Shaping a minibinder against an SRPBCC family protein

The starting design is a 64-residue minibinder that lays its second and third helices against a mostly helical patch of its target, an SRPBCC family protein from Mycobacteriales.

The target sequence: MSKVAVSTELPISAEAAWRLAQKPEMFEYVLAPIIRMTGLDLPERLEAGASGTARMWMFGVIPAWKHHMTVVRLEPTEIYTNEHGGLVRVWNHRLTFTPLGDNRCRYTDEIEIEDGWRALGLRQFVTFLFRHRQRRWRTFAGIIAD

The starting binder sequence: NASGLSKETRKELKKRLKKLKKEYGVKSNFNSLSDLLFEALAARADLSVEEIVEKQKEFMEVIR

Backbone model:
């Protein structure tokens, strides 16, 4: 198991970010254009134990895989999921939103991945992917901020 | 707290958002994201109608 952790600051409250992070539209937005997600069948209202699948497409055209996810923990300021699919057999993802004031928060992604013989490239790709996701988070949050 | 934008004001904003979506050619699965942005902006009591429209335009450029 390897761990990747990346953080950023958002100009919105921790609660607002936590609610946004639960929206399917946000999932699709932050992954684009690197990964396109289609056919997400998670319940509209998330709670611990909710599970679902989605089809993942690299750059819109590269072979898709079926991605599985289960919400393990959904608490104020924290979302924790267990995921797997394609070449990734274990993918544990924790999102944490730490208040930095009324209209600011720190958003941290922590990812645990199973990293057999391909560990070197996988860790770098995951870091890149989540830095990309956080850049898109900053863009969206910046638009809704003052 | 979330302002009570009048029912008429909300209707006007939704009409303008619909026109923006059409103008920018936003695909249907991204249309819901602009609706999410609208809800977040409409909850702010300190934004004028024109400021909300301008922020929606900015977002349309981002997702284009």
């Amino acid at each position: 198991m390897s761990k990747v952790a990346v953080s950023t600051e958002l100009p919105i409250s921790a609660e607002a970010a936590w609610r946004l992070a639960q929206k399917p539209e946000m999932f699709e937005y932050v992954l684009a254009p690197i990964i396109r997600m289609t056919g997400l069948d998670l319940p509209e209202r998330l709670e611990a134990g909710a599970s679902g699948t989605a089809r993942m497409w690299m750059f819109g055209v590269i072979p898709a895989w079926k991605h599985h996810m289960t919400v393990v923990r959904l608490e104020p300021t924290e979302i924790y999921t267990n995921e797997h699919g394609g070449l990734v057999r274990v993918w544990n993802h924790r999102l944490t939103f730490t208040p930095l004031g009324d209209n600011r928060c720190r958003y941290t992604d922590e990812i645990e991945i199973e990293d057999g013989w391909r560990a070197l490239g996988l860790r770098q790709f995951v870091t890149f992917l989540f830095r990309h996701r956080q850049r898109r988070w900053r863009t969206f949050a910046g638009i809704i901020a003052d | 707290n979330a302002s009570g934008l009048s029912k008429e004001t909300r209707k006007e904003l939704k009409k303008r958002l619909k026109k923006l979506k059409k103008e920018y050619g936003v695909k249907s699965n991204f249309n819901s994201l602009s609706d999410l942005l609208f809800e977040a902006l409409a909850a702010r009591a300190d934004l004028s109608v024109e400021e909300i429209v301008e922020k929606q335009k900015e977002f349309m450029e981002v997702i284009r």

Every structure here is a model, and every verdict on binding is a prediction drawn from it, not a measurement.

On binder helix 2, Leu33, Leu36 and Leu37 gather around target Phe140, while Ala40 and Leu41 rest on target Ile144. Helix 3 covers target Tyr29, Thr139 and Ile143. From the loop between these helices, binder Arg44 reaches the end of the target chain. Each design below makes one swap in the template, meaning the best design so far.

What happens when binder Phe59, on helix 3, goes to Leu? Predicted affinity rises, and this design becomes the template. Phe lies against target Tyr29, Phe140 and Ile143, whereas Leu keeps only Phe140. Elsewhere, binder Asn29 gains a hydrogen bond to target Glu28, and binder Lys55 and Val62 settle against target Ile143 and Tyr29 respectively, although binder Arg44 stops packing against target Asp146. The smaller side chain may let its neighbors seat better.

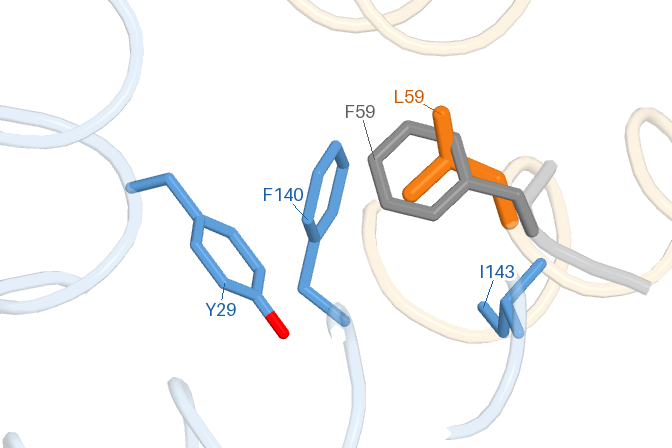
Binder Phe59 to Leu beside target Tyr29, Phe140 and Ile143, with the old side chain gray, the new one orange and target residues blue. Throughout, dashed lines are the polar contacts of just the one model drawn; a bond that most other predictions lack is treated as absent in the text.

How does Ile63 to Leu, near the end of binder helix 3, fare? It is predicted to bind more weakly, so Ile stays. Both isomers touch target Tyr29, and the contacts do not explain the difference.

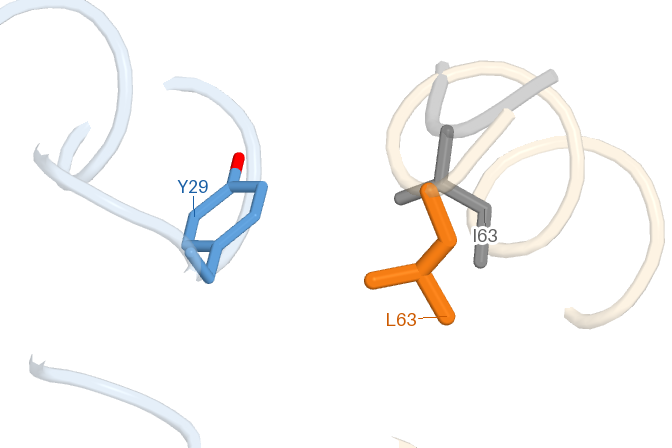
Binder Ile63 to Leu beside target Tyr29.

What comes of swapping Leu41 to Ile on binder helix 2? The design comes out far behind in the prediction and is dropped. Leu only grazes target Ile143 and Ile144, yet with Ile the binder cannot be placed reliably on the target. Ile branches close to the backbone, which may disturb the helix or its packing within the binder.

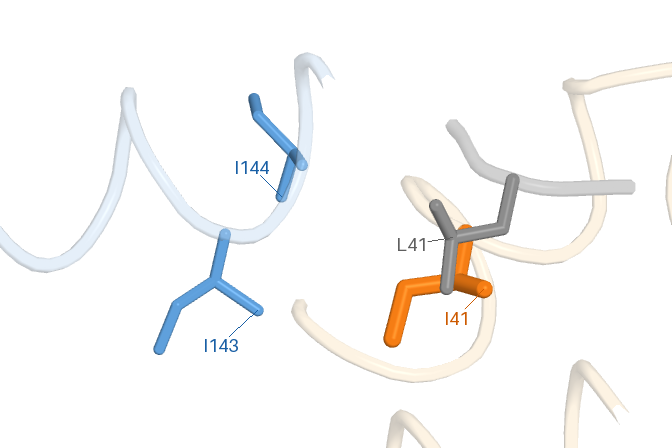
Binder Leu41 to Ile near target Ile143 and Ile144.

What does Lys55 to Arg do on binder helix 3? Predicted binding is about unchanged, and the template keeps Lys. Lys lies against target Ile143 and hydrogen bonds to its backbone. Arg extends the bonding to the backbone of target Ile144 and Asp146 and moves its packing to Asp146. Either positive group plausibly suits the exposed carbonyls at the end of a helix, and the added bonds bring no clear advantage.

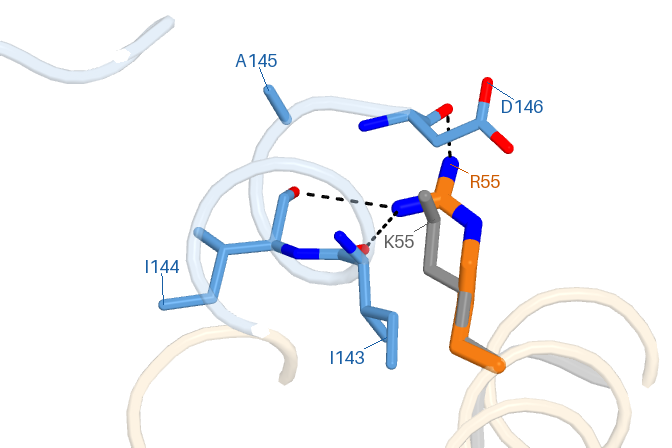
Binder Lys55 to Arg with target Ile143, Ile144, Ala145 and Asp146.

Where does Val62 to Leu, also on binder helix 3, leave the design? It is a poorer predicted binder, so Val remains. Val touches target Tyr29 and Thr139, while Leu keeps only Thr139. The larger side chain may fit this spot less comfortably.

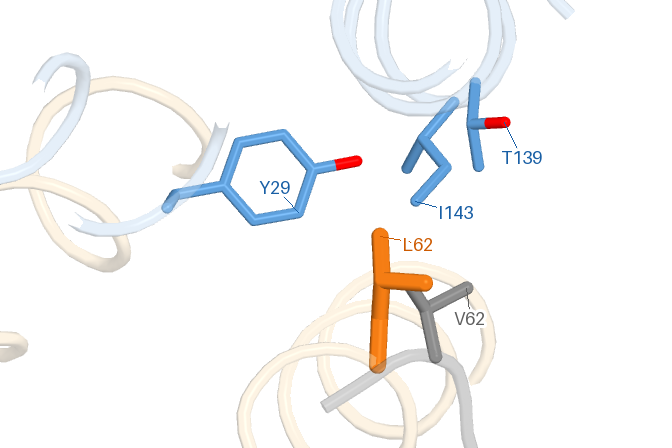
Binder Val62 to Leu among target Tyr29, Thr139 and Ile143.

What follows from Asn29 to Leu on binder helix 2? Predicted affinity falls sharply, and the swap is set aside. The hydrogen bond from Asn to target Glu28 gives way to simple packing against that residue. A purely hydrocarbon side chain is probably a poor partner for this charged part of the surface.

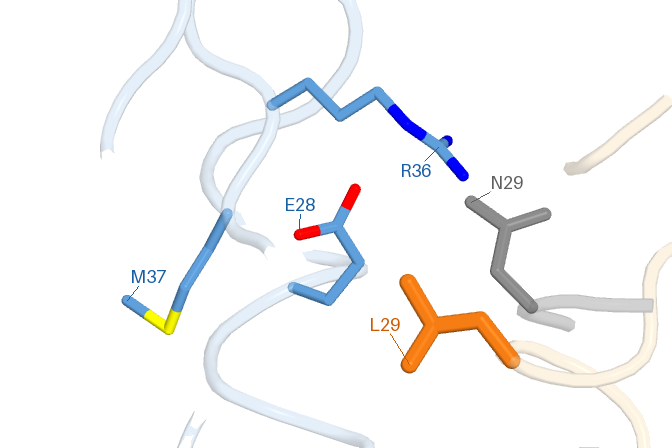
Binder Asn29 to Leu near target Glu28, Arg36 and Met37.

How does the binder's loop take Arg44 to Tyr? The swap is predicted to diminish binding greatly, so Arg stays. In the template, Arg hydrogen bonds to the backbone of target Ile144; with Tyr, the model finds no dependable arrangement of the complex. A long, positive side chain may be needed to hold the end of the target helix.

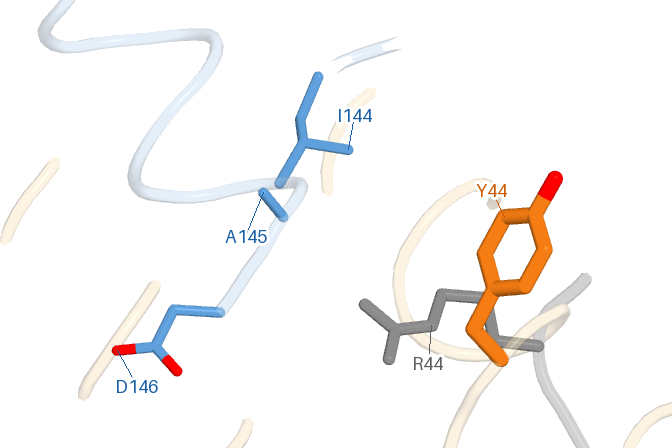
Binder Arg44 to Tyr beside target Ile144, Ala145 and Asp146.

What about Leu41 to Glu, back on binder helix 2? This design is predicted to bind far more weakly and is discarded. Leu's light touch on target Ile143 and Ile144 again gives way to an uncertain placement of the whole binder. Since both a charged residue and a hydrophobic isomer do badly, Leu's particular shape may support the binder's own structure.

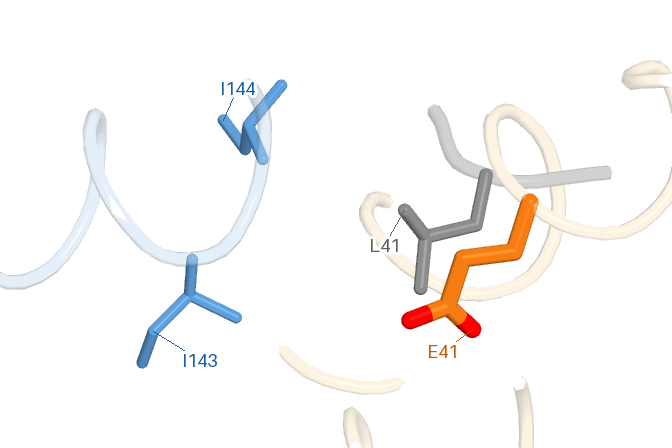
Binder Leu41 to Glu near target Ile143 and Ile144.

What is the effect of Ser32 to Arg on binder helix 2? It is predicted to boost binding, and Arg32 joins Leu59 in the template. Ser simply rests against target Glu25. Arg keeps that contact and forms salt bridges with target Glu25 and Glu44, so its reach and positive charge appear to suit this acidic patch.

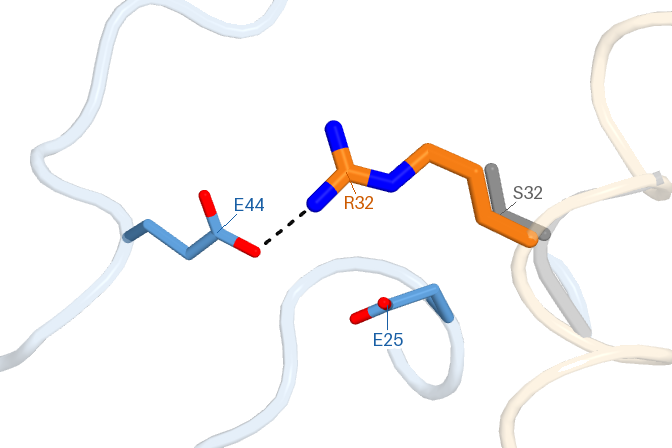
Binder Ser32 to Arg with target Glu25 and Glu44.

How does Asn29 to Tyr on binder helix 2 compare? It comes out ahead in the prediction and is carried forward. The binder gives up the hydrogen bond to target Glu28 and instead lays its new ring against target Arg36. Binder Arg32 also loses its salt bridge to target Glu25. Aromatic rings often pair well with arginine, and Tyr's hydroxyl tolerates polar surroundings, which may explain why it outweighs these losses and fares so differently from Leu.

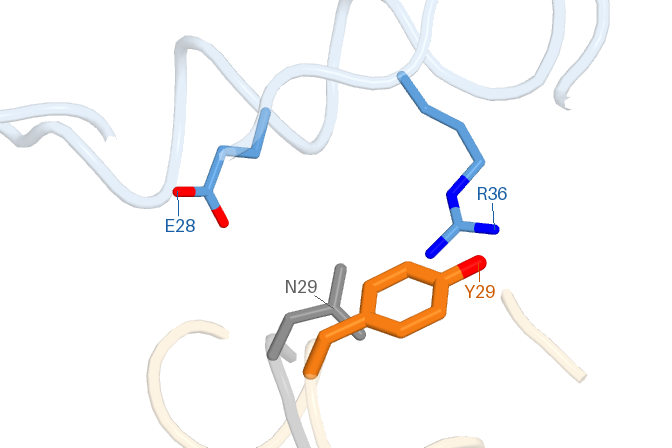
Binder Asn29 to Tyr with target Glu28 and Arg36.

What happens next door on binder helix 2, with Phe30 to Tyr? Predicted affinity holds about level, and Phe is retained. Phe sits against the target's Tyr29, while the replacement only brushes target Tyr29, Ala32 and Arg136. The added hydroxyl seems to find no useful partner.

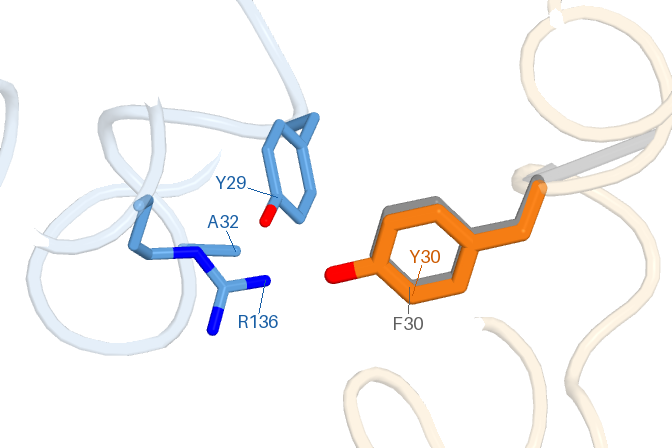
Binder Phe30 to Tyr near target Tyr29, Ala32 and Arg136.

What does Leu59 to Phe, restoring the original residue on binder helix 3, do in this template? The result is a much poorer predicted binder, so Leu stays. Here both side chains touch target Phe140 and Ile143, and the differences lie elsewhere. Binder Tyr29, Leu36 and Lys55 lose their packing against target Arg36, Met26 and Ile143 respectively. In exchange, binder Arg32 regains its salt bridge to target Glu25, and binder Leu33 meets target Met26. As in the earlier comparison, the bulky ring seems to shift how the rest of the binder sits.

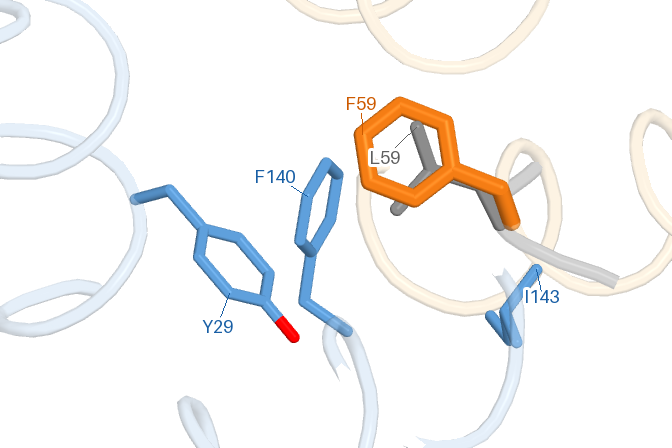
Binder Leu59 to Phe beside target Tyr29, Phe140 and Ile143.

Where does Tyr29 to Arg on binder helix 2 land? It roughly ties with the template in the prediction, and Tyr is kept. Arg still lies against target Arg36, though this brings like charges together. Binder Arg32 recovers its salt bridge to target Glu25, while binder Leu36 and Ala40 lose contact with target Met26 and Ile144. The gains and losses may cancel, and the position appears to accept different large side chains with polar ends.

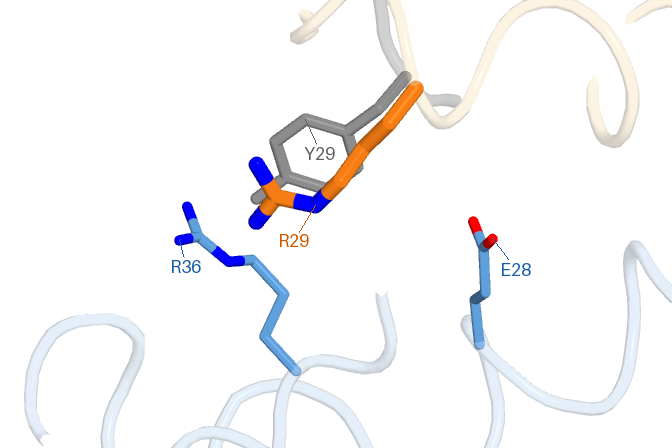
Binder Tyr29 to Arg with target Glu28 and Arg36.

How does Arg44 to Tyr in the binder's loop fare with Arg32 and Tyr29 in place? Predicted affinity falls steeply, leaving the template as it is. The hydrogen bond to the backbone of target Ile144 disappears, and Tyr makes only glancing contact with target Ile12. The gains on helix 2 evidently do not cover for this swap.

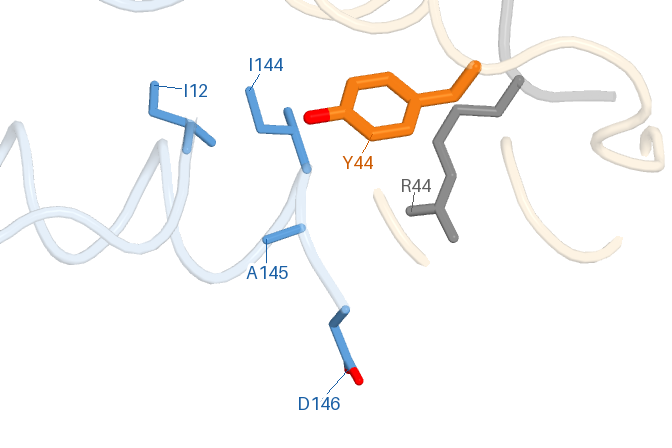
Binder Arg44 to Tyr with target Ile12, Ile144, Ala145 and Asp146.

What comes of Val62 to Ile on binder helix 3? The design comes out behind in the prediction, and Val stays. Both residues touch target Thr139, so the contacts offer no explanation. Together with the Leu result, this hints that there is little room for an extra carbon.

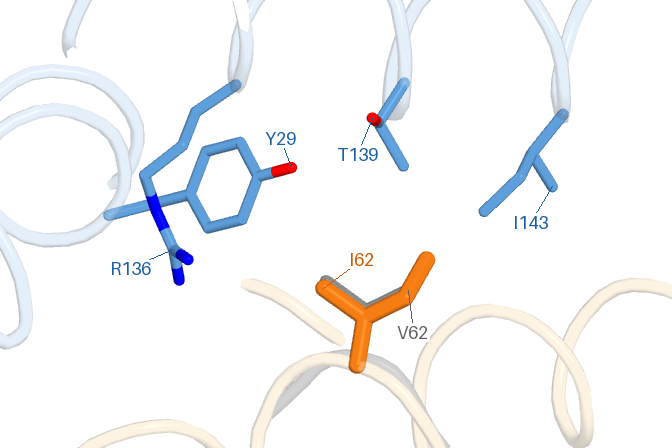
Binder Val62 to Ile among target Tyr29, Arg136, Thr139 and Ile143.

What does Arg44 to Thr do in the binder's loop? It is predicted to bind much more weakly and is not kept. Thr loses the bond to the backbone of target Ile144 and makes no lasting contact of its own, and binder Tyr29 also comes away from target Arg36. Thr can donate a hydrogen bond, but it is probably too short to do so here.

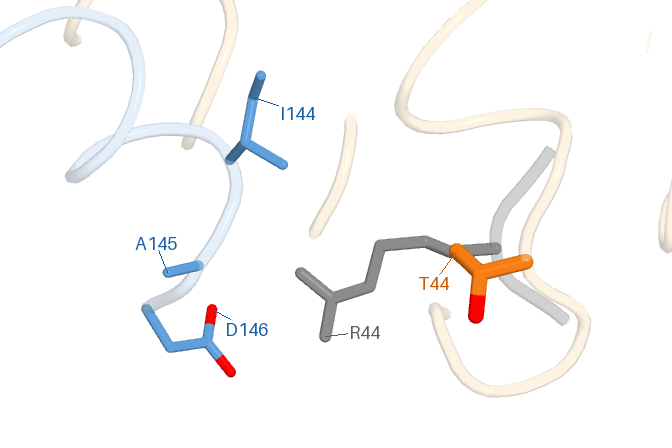
Binder Arg44 to Thr near target Ile144, Ala145 and Asp146.

The best design overall carries Phe59 to Leu, Ser32 to Arg and Asn29 to Tyr. It is predicted to bind far more tightly than the starting design, and its interface is modeled with confidence.

Its sequence: NASGLSKETRKELKKRLKKLKKEYGVKSYFNRLSDLLFEALAARADLSVEEIVEKQKELMEVIR

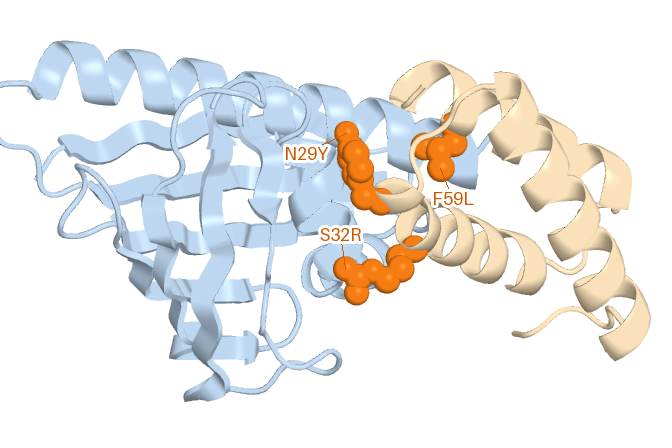
The whole final complex, with the target pale blue, the binder pale orange and the side chains that differ from the start as orange spheres.

For this target, the predictions favor a hydrophobic center with polar partners at its edges. Binder Leu33, Leu36, Leu37 and Leu59 surround target Phe140, with binder Ala40 on target Ile144 and binder Phe30 and Ile63 on target Tyr29. On binder helix 3, fit seems to matter more than bulk: Leu is preferred to Phe at 59, Val to Leu or Ile at 62, and Ile to Leu at 63.

At the edges, the predictions favor binder Arg44 and either Lys or Arg at 55 for bonding to the backbone where the target's last helix ends. They also favor Arg at binder position 32, facing the target's glutamates, and a large side chain with a polar end, Tyr or Arg, at binder position 29 against target Arg36. Along with Phe at 59, the binder choices most worth avoiding are Leu at 29, Tyr or Thr at 44, and Ile or Glu at 41, where Leu matters to predicted binding despite scarcely meeting the target.